Residue replacements in a minibinder against a TY-Chap domain protein

The target was the TY-Chap N-terminal domain-containing protein from Couchioplanes caeruleus.

Target sequence: MTQDLGRRLPLLPVGDIVILQSGAHYTQVHRDTDELDVEAVSNHHLPAHQQLSAAQQEQLAAAGWTRPAPPATYNWWIRQPAPFSTRDGLRLAERMVAALRDVYGIVSPDTLVEQTDNILD

Starting binder sequence: MEKYKKMIEYAAKNPQHADGKIKRKVVELYLKRKGELTEEATLKVLEKVSNDKELLVKVAKELLQ

Co-folded model of the target and the binder:
């Protein structure tokens, strides 16, 4: 999953969205014109019983995710400007999968569902 | 408006996955239609739809009419 996703990310058409999801937990990437915009679900959107602890939030920060800063942003985020190398794609894909595994506790990859769409004409 | 139809439809169907750029564009288009587009108004409505996914859906559906 991570290797295949990582090789795909630099090649995503503008407008593509890829979501990795298990229940309420997700990371997602949106290919915009000049960048990849990556998000990991925050306490703003998580139900009360699944709120991230301070330690879990520090794990996301240490892994390179930027904290949400309302009203501008409401999720944890990473922005990767173009051009994209293969190494960039593999690094981003690992961050997306590692957040789910290591912070949100999704230990079985069999429960992760990949969803895709494109939002441009 | 034709250019953004798929984006607006996506926000209406998948409000939980409309990222910050999608939400902002939907809000800007809504305010532009109303003749009220300013940075201050955009941030106020963006805060509202970010705290209320049903409101985001309502705004997106209104744009599609």
């Amino acid at each position: 999953m991570t290797q295949d996703l990582g090789r795909r990310l630099p090649l995503l058409p503008v407008g593509d969205i890829v979501i990795l999801q298990s229940g309420a937990h997700y990371t997602q990437v949106h290919r915009d014109t000049d960048e990849l915009d990556v998000e990991a679900v925050s306490n703003h959107h998580l139900p009360a019983h699944q709120q991230l602890s301070a330690a879990q939030q520090e794990q996301l920060a240490a892994a390179g995710w930027t904290r949400p800063a309302p009203p501008a942003t409401y999720n944890w985020w990473i922005r990767q400007p173009a051009p994209f190398s293969t190494r960039d794609g593999l690094r981003l894909a690992e961050r997306m999968v590692a957040a789910l595994r290591d912070v949100y506790g999704i230990v079985s990859p069999d429960t992760l569902v990949e969803q895709t769409d494109n939002i441009l004409d | 408006m034709e250019k953004y139809k798929k984006m607006i439809e996506y926000a209406a169907k998948n409000p939980q996955h409309a990222d910050g750029k999608i939400k902002r564009k939907v809000v800007e288009l809504y305010l532009k239609r109303k003749g009220e587009l300013t940075e201050e108004a955009t941030l106020k409505v963006l805060e509202k739809v970010s705290n209320d996914k049903e409101l985001l859906v309502k705004v997106a559906k209104e744009l599609l009419q």

All structures and outcomes here were computed, with each verdict resting on the score of a predicted interface and not on an experiment.

Trial 1. K53E left predicted affinity about the same. Binder residue 53, in helix 4, only grazed target His45 as either lysine or glutamate, which probably explains why reversing its charge mattered little. The starting design remained the current lead.

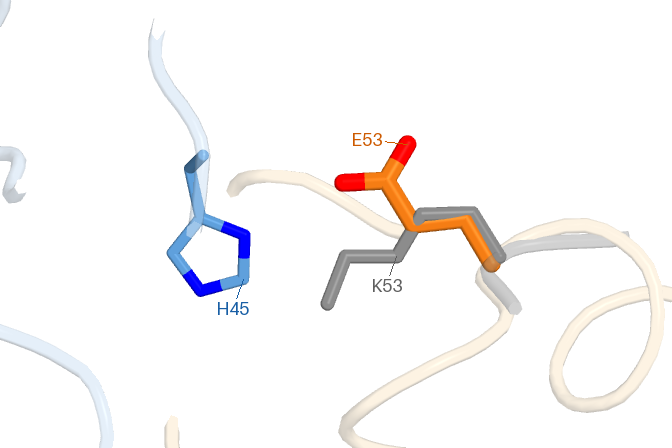
K53E beside target His45, with the old side chain in gray, the new one in orange and target residues in blue. Only one of the repeated predictions is pictured each time, with dashes for its possible hydrogen bonds; the discussion ignores those that don't recur across predictions.

Trial 2. With Q16N, computed binding held steady, and the replacement was not kept. This binder loop residue hydrogen-bonded to target Tyr26 through its backbone, and shortening the side chain preserved that bond.

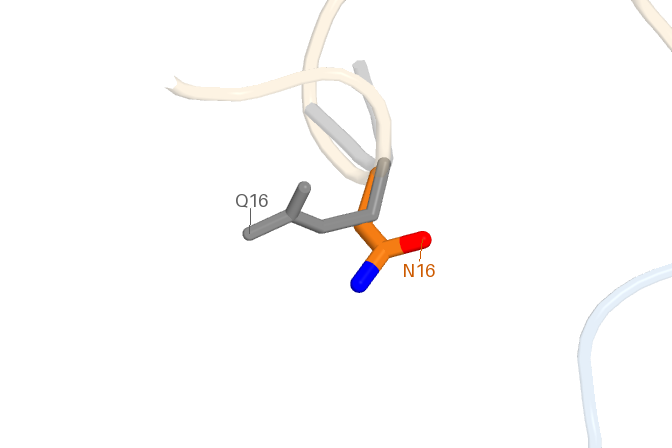
Q16N, with no target residue near enough to be drawn.

Trial 3. L46W matched the current lead in silico and was set aside. In binder helix 3, Leu46 had only brushed target Pro71, whereas tryptophan rested against both Pro71 and Ala72. Binder Ser50 and Asn51 also gained contacts while Gly20 and Lys21 lost some, and the added packing brought no net benefit.

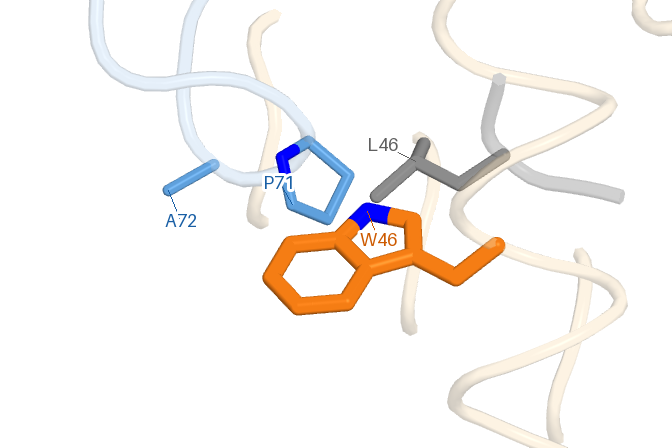
L46W with target Pro71 and Ala72.

Trial 4. K6F was predicted to bind far more weakly and was dropped. Lys6, in binder helix 1, had hydrogen-bonded to the backbone of target Asn118 and lain against Ile119 and Asp121. Phenylalanine touched target Leu120 and Asp121 but gave up the bond and the Ile119 contact. A flexible, positively charged hydrogen-bond donor probably suits this acidic end of the target better than a nonpolar ring.

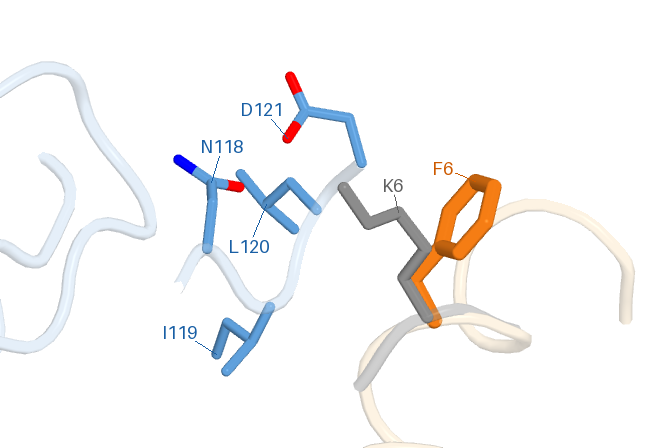
K6F with target Asn118, Ile119, Leu120 and Asp121.

Trial 5. I22W sent computed binding sharply down and was discarded. Ile22, in binder helix 2, had made a hydrophobic contact with target Ile119. The tryptophan could not be placed reliably, so excess bulk is only a possible explanation.

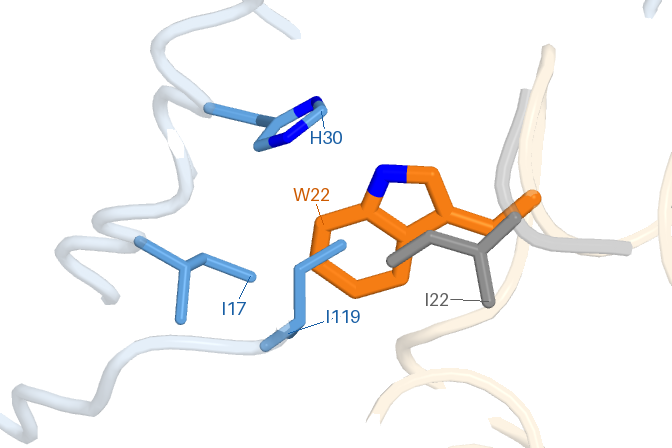
I22W with target Ile17, His30 and Ile119.

Trial 6. L46V was level with the current lead by the score and was not adopted. Valine lost the binder's marginal contact with target Pro71. Together with the tryptophan result, this suggested that side-chain size at position 46 mattered little.

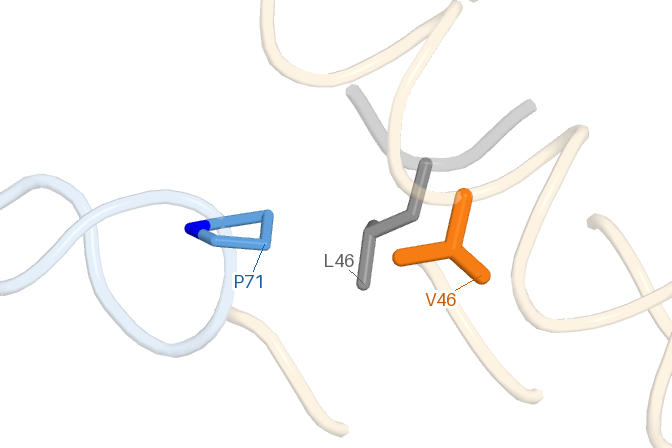
L46V with target Pro71.

Trial 7. D19R underperformed by a wide margin in silico and was rejected. Binder loop residue Asp19 had touched and hydrogen-bonded to target His30, close to the acidic Asp37 and Glu39. Arginine kept the His30 contacts and formed salt bridges with target Asp32 and Asp37, an apparently better charge match. However, the losses elsewhere included the backbone bond between binder Met7 and target Ile119, so the longer side chain may have disturbed how the binder sat.

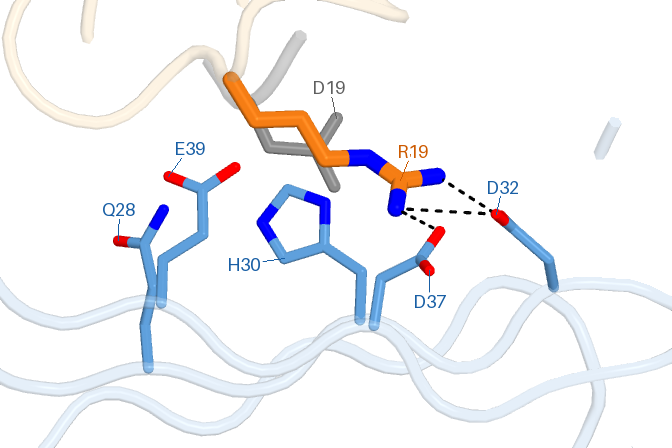
D19R with target Gln28, His30, Asp32, Asp37 and Glu39.

Trial 8. Predicted affinity was higher with Y10W, which became the current lead. In binder helix 1, tryptophan lay against target Ile17, Asp117 and Ile119, as tyrosine had, and may have covered this largely hydrophobic patch better. Binder Lys5 and Lys6 gained backbone hydrogen bonds to target Asp121, while binder Asp19 lost its contacts with target His30.

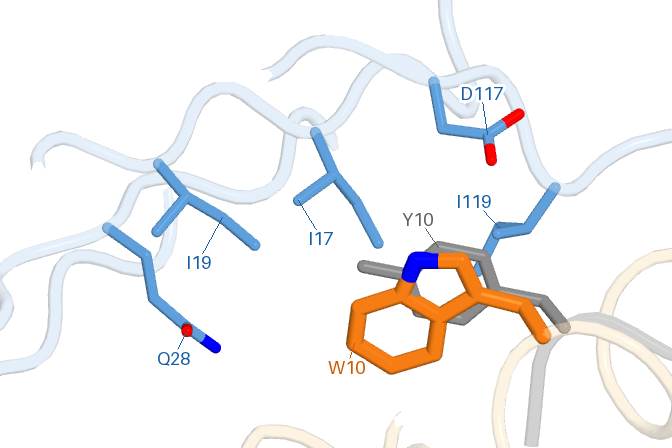
Y10W with target Ile17, Ile19, Gln28, Asp117 and Ile119.

Trial 9. K6N/S50L was far inferior by the score, and neither replacement was kept. Binder Asn6 hydrogen-bonded to the backbone of target Asp121 but lacked the lysine's packing along Ile119, Leu120 and Asp121. In binder helix 3, Leu50 touched target His44, Pro70 and Tyr74, and its backbone bond moved from His44 to Tyr74. The K6F result made the loss of lysine a plausible cause, but these two replacements were not tested separately.

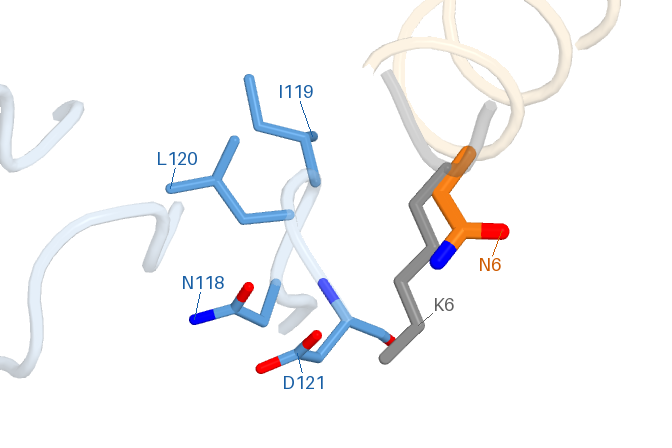
K6N with target Asn118, Ile119, Leu120 and Asp121.

Trial 10. D19L/G20L gave much lower predicted affinity and was abandoned. In the current lead, binder Asp19 hydrogen-bonded to the backbone of target Tyr74 and Asn75. Leucine, whose side chain cannot form such bonds, sat against target His30 and Glu39. In binder helix 2, Leu20 met target Tyr74, where glycine had only skimmed Ala72 and Thr73, and binder Lys6 lost packing elsewhere. A nonpolar residue 19 among polar groups may have been costly, although either replacement could have been responsible.

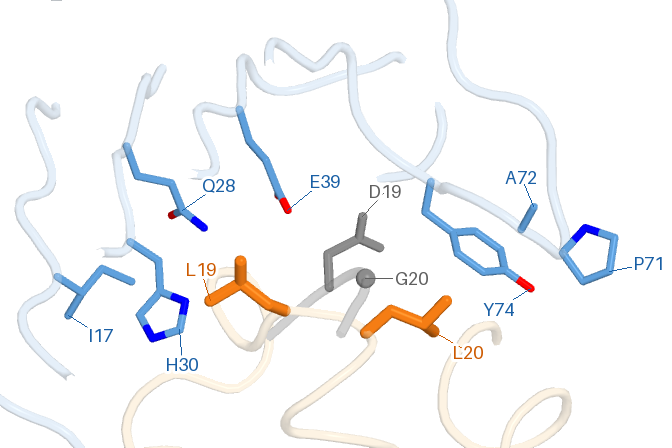
D19L/G20L with nearby target residues, including His30, Glu39, Ala72 and Tyr74.

Trial 11. S50N outperformed the current lead in silico and was carried forward with Trp10. Binder Asn50 retained the serine's backbone bond to target His44 and its contact with Tyr74, and added packing and a hydrogen bond to His45. The longer polar side chain probably helped by reaching that histidine. Elsewhere, binder Asp19 regained its bond to target His30, and binder Trp10 formed one with target Asp117.

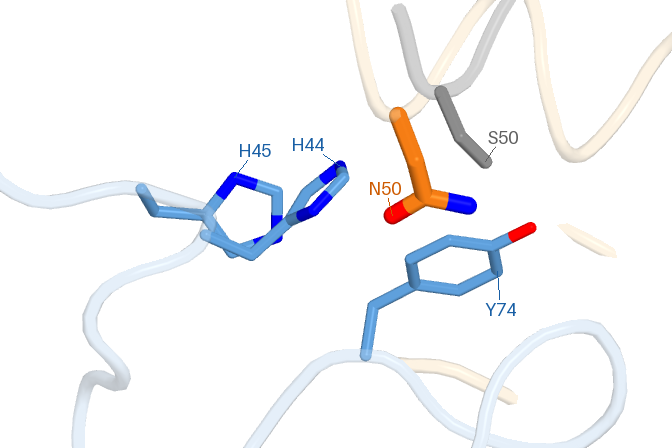
S50N with target His44, His45 and Tyr74.

Trial 12. V45S made no appreciable difference to computed binding, so valine stayed. Neither residue at this position in binder helix 3 made consistent contact with the target.

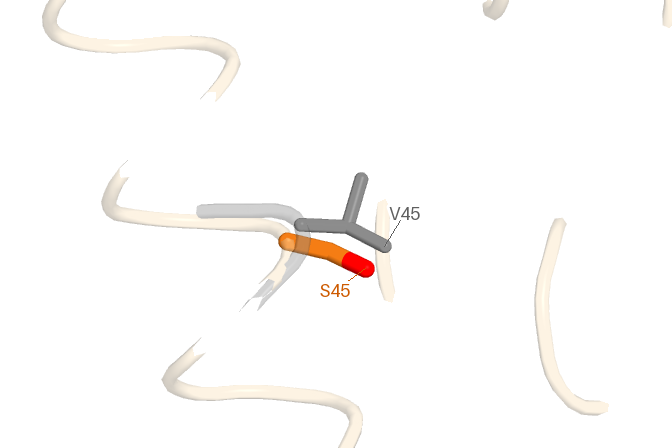
V45S, with no target residue within drawing range.

Trial 13. W10F/G20A was predicted to bind more tightly and became the current lead. Binder Phe10 still covered target Ile17, Asp117 and Ile119, without the tryptophan's hydrogen bond to Asp117. Binder Ala20 kept the glycine's backbone bond to target Glu39. No new contact explained the gain. A wholly nonpolar ring may suit the isoleucines, and alanine may steady helix 2, but neither replacement could be credited alone.

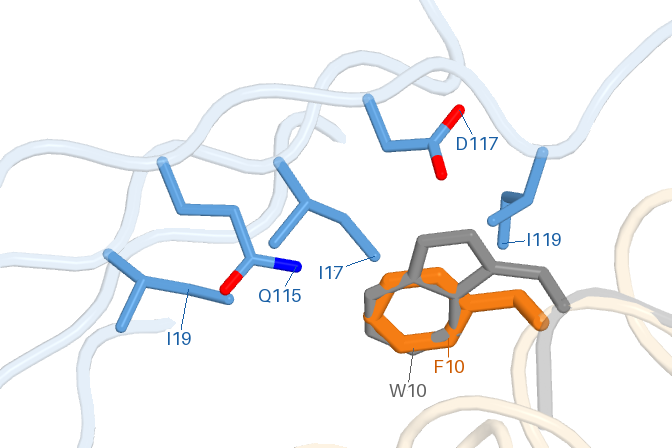
W10F with target Ile17, Ile19, Gln115, Asp117 and Ile119.

Trial 14. Computed binding went down steeply with H17K, and histidine was retained. In the binder loop, His17 had nestled against target Ile19 and Tyr26 while hydrogen-bonding to Gln21 and Gln28. Lysine kept the Ile19 contact and a backbone bond to Gln28, and reached target Gln115, but lost the ring's hydrogen bonds and its contact with Tyr26. Binder Asn14 and Gln16 lost their bonds too. This site appeared to need a compact ring that could both pack and hydrogen-bond.

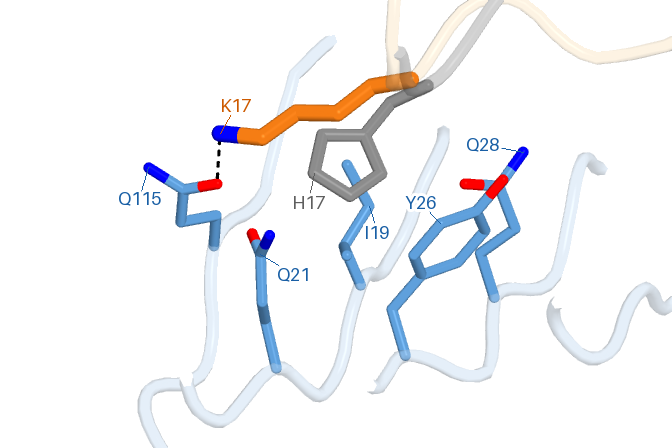
H17K with target Ile19, Gln21, Tyr26, Gln28 and Gln115.

Trial 15. L43A performed on a par with the current lead in silico and was not taken up. Alanine in binder helix 3 still touched target Pro71, suggesting that the rest of the leucine contributed little.

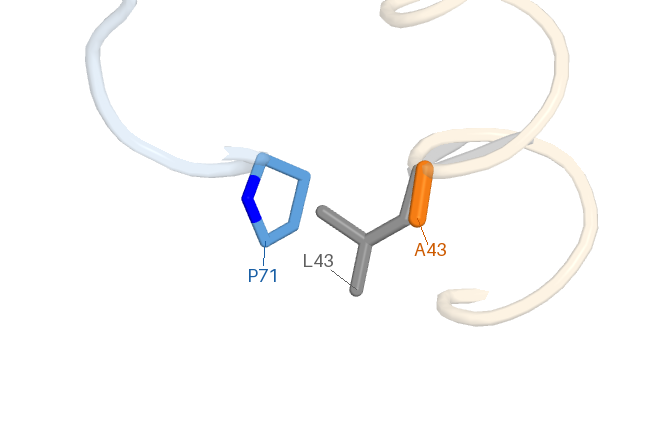
L43A with target Pro71.

Trial 16. After A20E, predicted affinity was essentially unchanged, and alanine stayed. Binder Glu20 preserved the backbone bond to target Glu39 and added packing against Thr73 and Tyr74. Repulsion from Glu39 may have offset the extra contact.

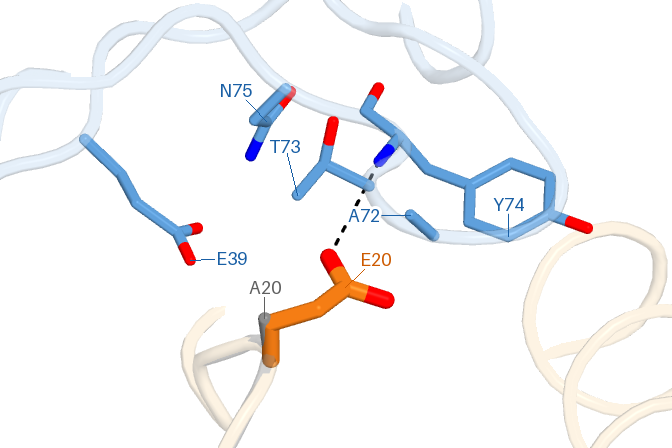
A20E with target Glu39, Ala72, Thr73, Tyr74 and Asn75.

Trial 17. L43K roughly tied with the current lead by the score and was left out. Like leucine and alanine, lysine at this binder position leaned on target Pro71, a contact that seemed indifferent to side-chain type.

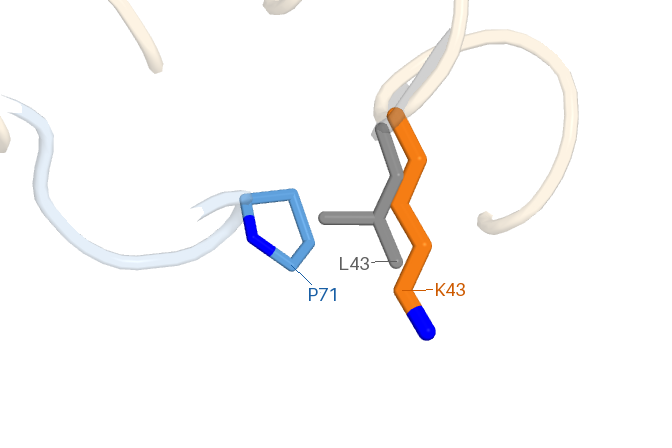
L43K with target Pro71.

Trial 18. E2D was predicted to bind about as tightly as the current lead and was not kept. Neither acidic side chain, near the start of binder helix 1, had a lasting contact with the target.

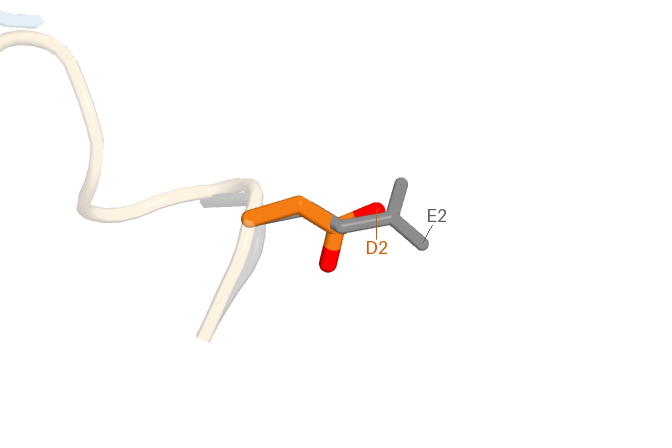
E2D, with no target residue close enough to show.

The best design overall came from trial 13 and carried Y10F/G20A/S50N relative to the start. It far outperformed the starting design in silico, and its interface was predicted with confidence.

Final binder sequence: MEKYKKMIEFAAKNPQHADAKIKRKVVELYLKRKGELTEEATLKVLEKVNNDKELLVKVAKELLQ

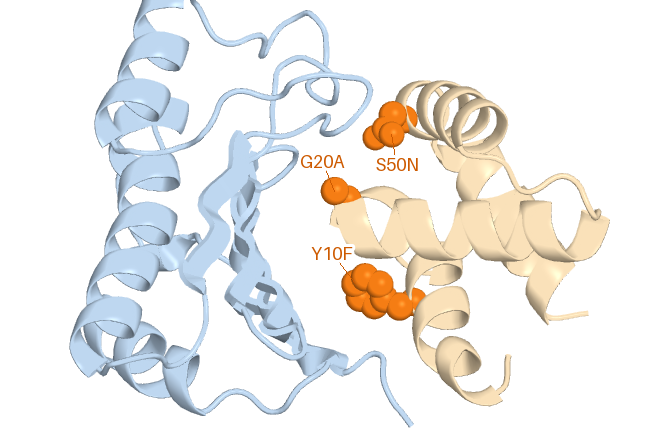
The final complex, with the target in pale blue, the binder in pale orange and the side chains that differ from the start as orange spheres.

Taken together, the predictions favored an aromatic residue at binder position 10 over target Ile17 and Ile119, with phenylalanine doing best when paired with Ala20. Binder Met7 and Ile22 added hydrophobic packing on target Ile119, and binder Lys6 lay along the end of the target chain. The preferred polar residues on the binder were His17, bonded to target Gln21 and Gln28, Asp19 beside target His30, and Asn50 reaching target His45. Binder Lys21 formed salt bridges with target Asp32, Glu35 and Asp37, although neither it nor Met7 was varied.

The predictions disfavored phenylalanine at binder position 6, lysine at 17, tryptophan at 22, and arginine at 19 despite the acidic surface nearby, as well as the pairs K6N/S50L and D19L/G20L. The replacements tried at binder positions 2, 16, 43, 45, 46 and 53 were tolerated but offered no computed gain.